The target is a cyclic nucleotide-binding domain-containing protein from Sphingobacterium.

Target sequence: MIDFDFRHLDLYISTSPEQRQQICAVLKQRHVRKGHTLMLDQDDLIYIHEGLLVIINNDSDAIEHFIAEHDIAIYPARHSPYALQALEDSSIYYIKHDDVVHVLNKSNNLNLIRAYHKMLLYWAYQRLARTELLLLPAREAKEMFYKRYKHIALRLQSKSIASYLHMDPSYFSKL

Starting minibinder: MSKKEKFFNNENWKIVKKIAEGSVTVEELMEKGYSLKDLEKIAKDSQKDFKKFEKEIKSGKYSLDD

Backbone model:
């Protein structure tokens, strides 16, 4: 049985001992080496225990999101151009989508449904916020990025940040 | 259809889910005529829809299996 530290979720969701047992029964672990792609299925839930992943758009080669420790993410749609790649050696927990649905459908799990809805809403807002940021003048977009991602900025190469902002690395460096 | 199924078939929720999972991009929706403000309203409305659903379950009027 996986020994998951639910304290990292307490700020997000309060769980009963029974709910923790239900989650742990379906929780799985995986390690992903730096530079390698994480291979899961659409709508699988991912929790970053240690490391740093990115969502890459394979059509544009652009980084669209950074996912760091204690973030919860959703594996991208099957027919999307998106892939998850590790920028650092990473340890993750995940739950297969069918198991997510099973847990959410159990009696007395309304708070888990609320948390799931809030997590999806968070990701929708993240995608809207990125689009809004990309509409800003370049210097403002760079400033907003560092404000938003100050918790991981020192771990990122400037080329990765430039990729996220749709900027040429040389241009990004001059700002 | 159960109360849970009715909520998960809600139009605002479906749009939020598609954006969140990347089944549709924000740019694609904007090409179809949505503004960022429209999409923010959809997200806010899905949140209001969930609060209504939650209140109905907590009041004892319906269970999650109804």
């Amino acid at each position: 049985m996986i020994d998951f530290d639910f304290r990292h979720l307490d700020l997000y969701i309060s769980t009963s001992p029974e709910q923790r047992q239900q989650i742990c029964a379906v929780l799985k672990q995986r390690h992903v080496r730096k530079g390698h792609t994480l291979m899961l299925d659409q709508d699988d839930l991912i929790y970053i225990h240690e490391g740093l992943l990115v969502i890459i758009n394979n059509d544009s080669d652009a980084i669209e999101h950074f996912i760091a420790e204690h973030d919860i993410a959703i594996y991208p749609a099957r027919h999307s151009p998106y892939a998850l790649q590790a920028l650092e050696d990473s340890s993750i927990y995940y739950i297969k989508h069918d198991d997510v649905v099973h847990v959410l459908n159990k009696s007395n799990n309304l708070n888990l449904i609320r948390a799931y809805h809030k997590m999806l809403l968070y990701w929708a807002y993240q995608r809207l916020a990125r689009t809004e940021l990309l509409l800003l003048p370049a210097r403002e977009a760079k400033e907003m990025f560092y404000k938003r991602y100050k918790h991981i900025a020192l771990r990122l190469q400037s080329k990765s940040i430039a990729s996220y902002l749709h900027m040429d690395p040389s241009y990004f460096s001059k700002l | 259809m159960s109360k849970k199924e009715k909520f998960f078939n809600n139009e605002n929720w479906k749009i939020v889910k598609k954006i969140a999972e990347g089944s549709v991009t924000v740019e694609e929706l904007m090409e179809k005529g949505y503004s960022l403000k429209d999409l923010e309203k959809i997200a806010k409305d899905s949140q209001k829809d969930f609060k209504k659903f939650e209140k109905e379950i907590k009041s004892g009027k319906y269970s999650l299996d109804d």

All structures and binding changes described here were computational predictions, not laboratory measurements.

## Trial 1: Position 50

Phe50→Lys replaced a ring on the binder's fourth helix that packed against target Ile113, Arg114 and His117. The mutation was predicted to destabilize the complex severely. The binder adopted a different pose, with Lys50 forming a salt bridge to target Glu64 and lying against Arg127 and Leu128. A flexible, charged chain probably could not replace the ring at its original site.

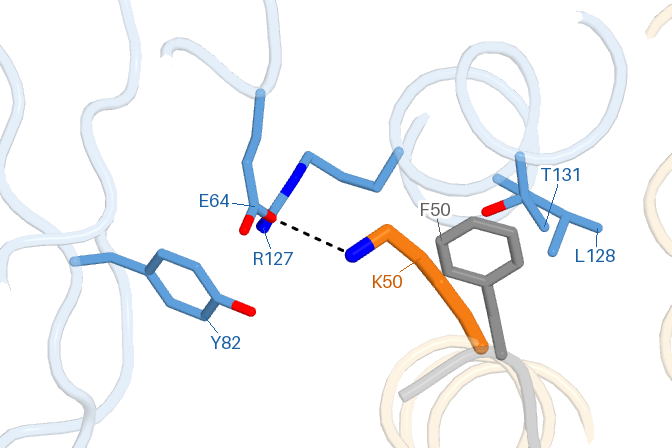
Phe50→Lys (old side chain gray, new orange) with target Glu64, Arg127 and Leu128 (blue), the old binder overlaid on the new pose. Only one of the repeated predictions is pictured each time, with dashes for its possible hydrogen bonds; the discussion ignores those that don't recur across predictions.

## Trial 2: Position 54

On the same helix, Glu54→Arg reversed the charge of a residue that formed a salt bridge with target Arg114. A large predicted loss followed, and no reliable pose emerged. The mutation likely turned an attraction into a repulsion.

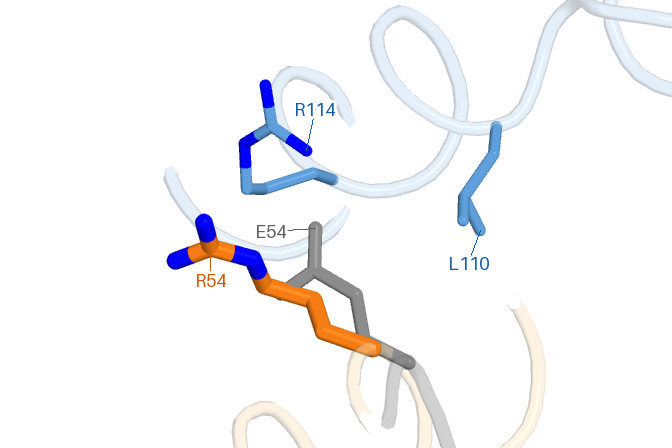
Glu54→Arg overlaid on the earlier pose, with target Leu110 and Arg114.

## Trial 3: Position 50

Phe50→Trp enlarged the ring that rested on target Ile113, Arg114 and His117. The calculation strongly disfavored it and could not place the binder with confidence. Aromatic character alone was evidently insufficient, perhaps because the indole was too bulky.

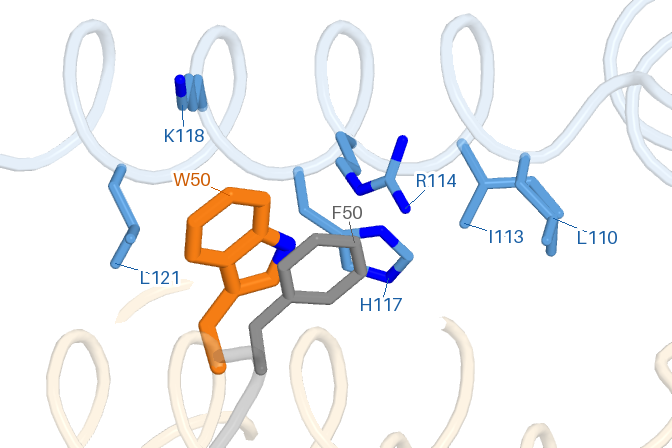
Phe50→Trp with target Ile113, Arg114 and His117.

## Trial 4: Position 20

Ala20→Gln lengthened a second-helix residue that nestled against target Leu120, Trp123 and Ala124, its backbone hydrogen-bonded to Arg127. The predicted loss was large, and the pose became uncertain. This snug, nonpolar site probably had little room for a longer, polar chain.

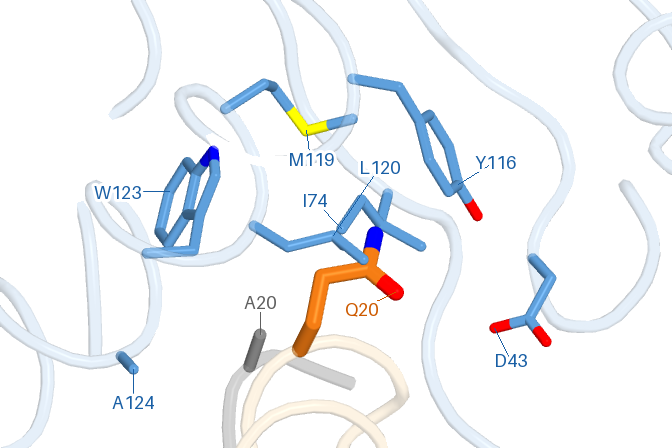
Ala20→Gln overlaid on the earlier pose, with target Leu120, Trp123 and Ala124.

## Trial 5: Position 27

Glu27→Asp shortened a third-helix side chain that hydrogen-bonded to target Thr131. The calculation was essentially indifferent, and the starting design remained the incumbent. Asp27 made no lasting contact with the target, suggesting that the hydrogen bond had contributed little.

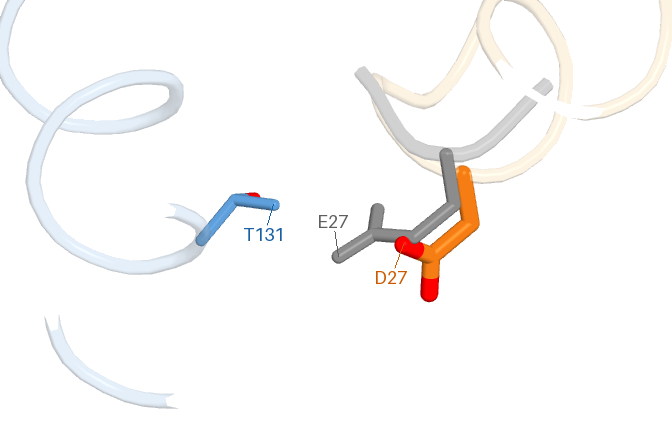
Glu27→Asp with target Thr131.

## Trial 6: Position 20

Ala20→Arg put a long, charged chain where a methyl group had met target Leu120, Trp123 and Ala124. It was heavily disfavored by the calculation, which found no dependable pose. As with glutamine, excess size and polarity were plausible causes.

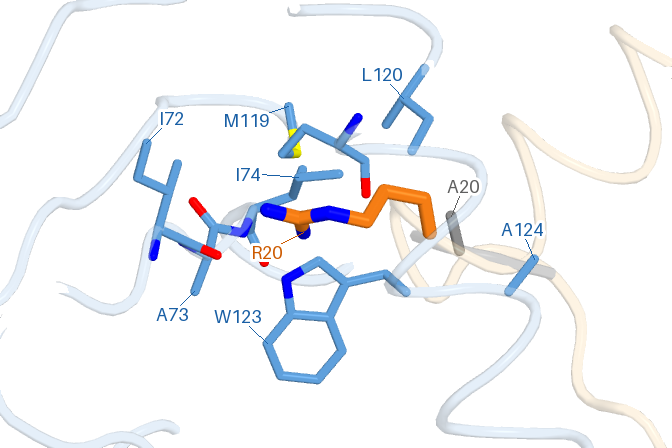
Ala20→Arg overlaid on the earlier pose, with target Leu120, Trp123 and Ala124.

## Trial 7: Position 50

Phe50→Leu exchanged the ring against target Ile113, Arg114 and His117 for a smaller, branched hydrophobe. This was predicted to destabilize the complex greatly, leaving the binder's placement unresolved. Together, the lysine, tryptophan and leucine results suggested that the site needed phenylalanine's particular size and flat shape.

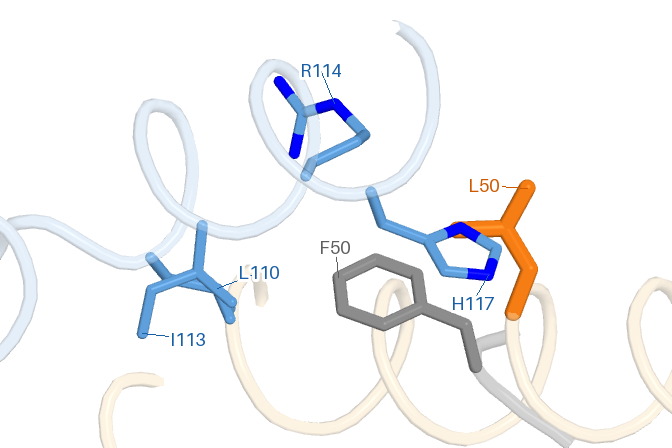
Phe50→Leu overlaid on the earlier pose, with target Ile113, Arg114 and His117.

## Trial 8: Position 16

Val16→Ala trimmed a second-helix side chain that touched target Leu121. The result was a large predicted loss, without a trustworthy pose. Removing two methyl groups may have left a gap in the hydrophobic interface.

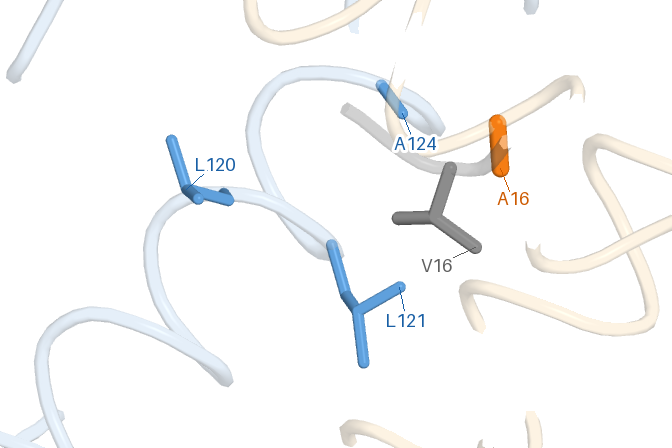
Val16→Ala with target Leu120, Leu121 and Ala124.

## Trial 9: Position 16

Val16→Phe instead enlarged the residue facing target Leu121. The calculation disfavored it, though less severely than alanine. Phe16 reached Leu120, Leu121 and Ala124, but binder Lys17 lost touch with Leu120, and binder Glu21 lost its backbone hydrogen bond to target Ala77. The ring may have nudged the helix outward, implying that valine was about the size this site could hold.

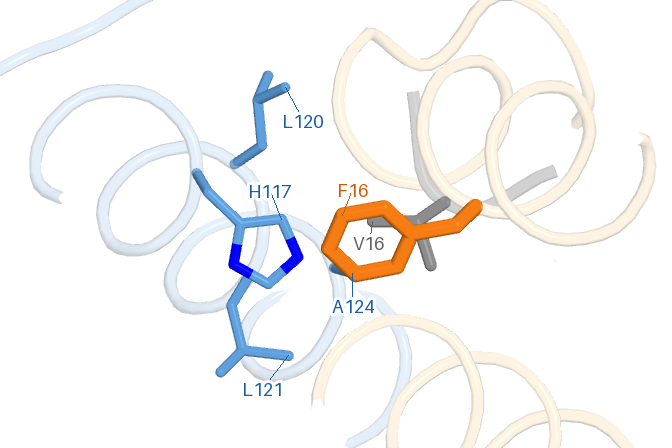
Val16→Phe with target Leu120, Leu121 and Ala124.

## Trial 10: Position 21

Glu21→Asp shortened a second-helix residue that sat near the like charge of target Asp43 and shared a backbone hydrogen bond with Ala77. The mutation was predicted to stabilize the complex, and the variant became the incumbent. Asp21 kept both features and also packed against target Ile74. Since the like charges stayed close, a snugger fit seemed a likelier explanation than relief of repulsion.

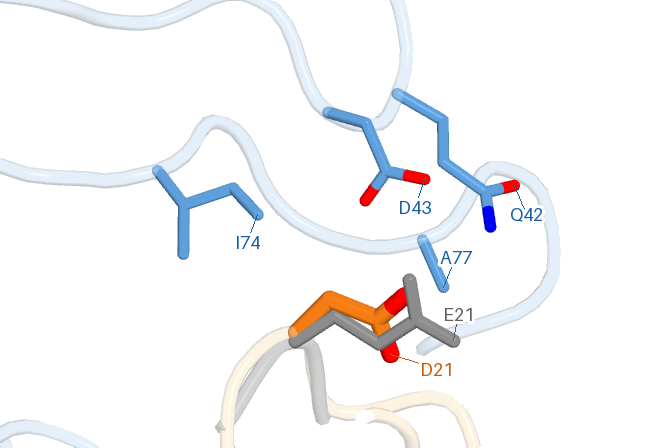
Glu21→Asp with target Asp43, Ile74 and Ala77.

## Trial 11: Position 7

Phe7→Trp enlarged a first-helix ring that lay on target His117. Predicted binding was about the same, so the incumbent stayed. Trp7 moved to target Val101, Leu104 and Ile113, and binder Glu5 also reached Val101. Meanwhile, binder Trp13 left target Tyr116 and binder Phe53 left Leu110, so the changes may have canceled out.

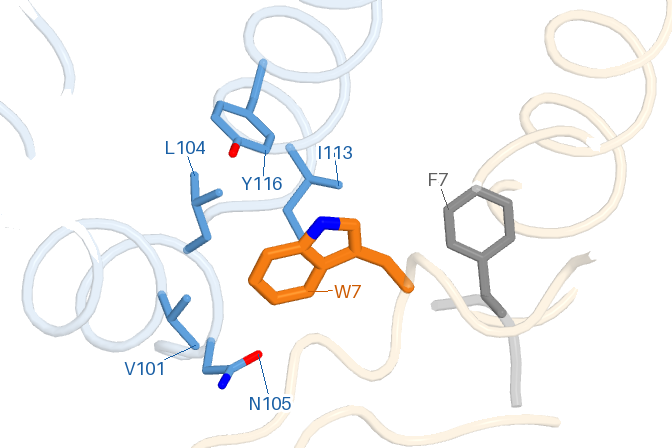
Phe7→Trp with target Val101, Leu104 and Ile113, the old binder overlaid on the new pose.

## Trial 12: Position 43

Ala43→Leu extended a fourth-helix residue that touched only target Tyr125. A predicted gain made this variant the incumbent, with Asp21 retained. Leu43 spanned target Leu121, Ala124 and Tyr125, although binder Ala20 lost contact with Trp123. The leucine probably filled spare space over a hydrophobic patch.

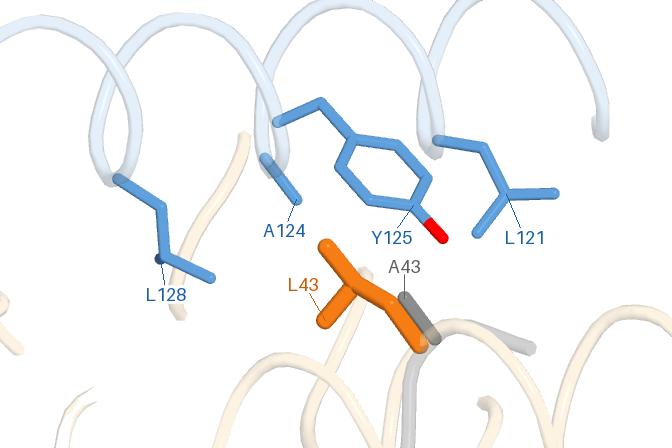
Ala43→Leu with target Leu121, Ala124 and Tyr125.

## Trial 13: Positions 8 and 20

Phe8→Tyr and Ala20→Leu were tested together. On the first helix, Phe8 only grazed target Ile113, while Ala20 touched Leu120 and hydrogen-bonded through its backbone to Arg127. The pair was predicted to destabilize the complex sharply and was dropped.

Tyr8 made no persistent target contact. Leu20 pressed against Ile74, Leu120, Trp123 and Ala124, and its backbone bond switched to Trp123. Binder Leu36 gained packing, but Lys4, Trp13 and Val16 lost their respective contacts with target Asn105, Tyr116 and Leu120. Crowding at position 20 would fit the earlier trials, though neither mutation was tested alone.

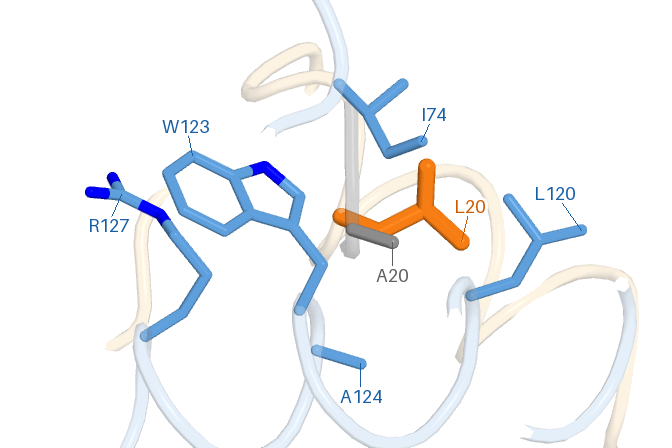
Ala20→Leu with target Ile74, Leu120, Trp123, Ala124 and Arg127.

## Trial 14: Positions 10 and 13

Asn10→Ser altered a loop residue with no steady hold on the target, while Trp13→Phe shrank a second-helix ring lying against target Tyr116, His117 and Leu120. The calculation favored the pair, and both joined Asp21 and Leu43 in the incumbent.

Ser10 likewise stayed clear of the target, and Phe13 kept only His117 and Leu120. Binder Asp21 regained packing on Ile74, while Glu54 packed less against Arg114. These contacts did not clearly explain the predicted gain, and neither mutation could be credited separately.

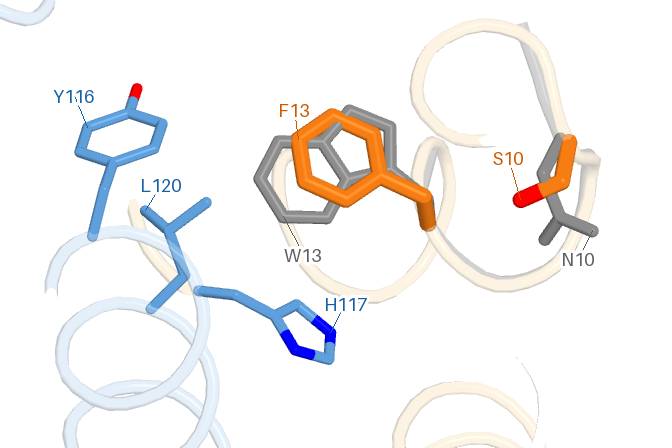
Trp13→Phe and Asn10→Ser with target Tyr116, His117 and Leu120.

## Trial 15: Position 21

Asp21→Glu restored the original residue. Asp21 now hydrogen-bonded to target Gln42, packed against Asp43 and Ile74, and retained its backbone bond to Ala77. The predicted change was negligible, so the incumbent kept aspartate. Glu21 preserved only the backbone bond and the proximity to Asp43, suggesting that aspartate's earlier advantage depended on the surrounding design.

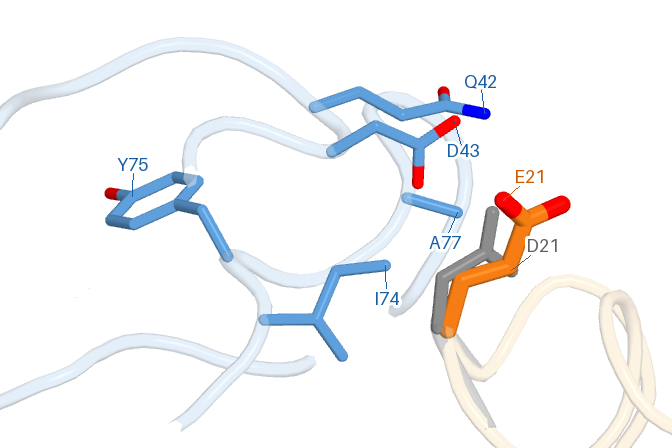
Asp21→Glu with target Gln42, Asp43, Ile74 and Ala77.

## What the predictions favor

The best design came from trial 14 and carried Asn10→Ser, Trp13→Phe, Glu21→Asp and Ala43→Leu. It had a confidently modelled interface and a large predicted gain over the start.

Final sequence: MSKKEKFFNSENFKIVKKIADGSVTVEELMEKGYSLKDLEKILKDSQKDFKKFEKEIKSGKYSLDD

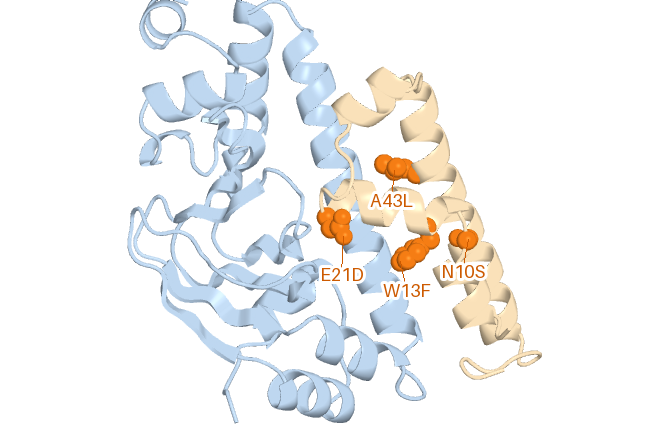
The final complex, with the target pale blue, the binder pale orange and the mutated side chains as orange spheres.

The predictions favored closely fitted nonpolar side chains along the target's helical surface from Leu110 to Leu128. On the binder, that meant phenylalanine at 50 against Ile113, Arg114 and His117, valine at 16 against Leu120 and Leu121, and leucine at 43 over Leu121, Ala124 and Tyr125. Position 20 suited a small alanine, with its backbone bonded to Arg127, and position 54 suited glutamate opposite Arg114.

There was more latitude elsewhere in the binder: either acid served at 27 and, in the final design, at 21, while phenylalanine or tryptophan served at 7 and 13. The changes to avoid, by these calculations, were replacing Phe50, shrinking or enlarging Val16, lengthening Ala20 and facing target Arg114 with a positive charge at 54.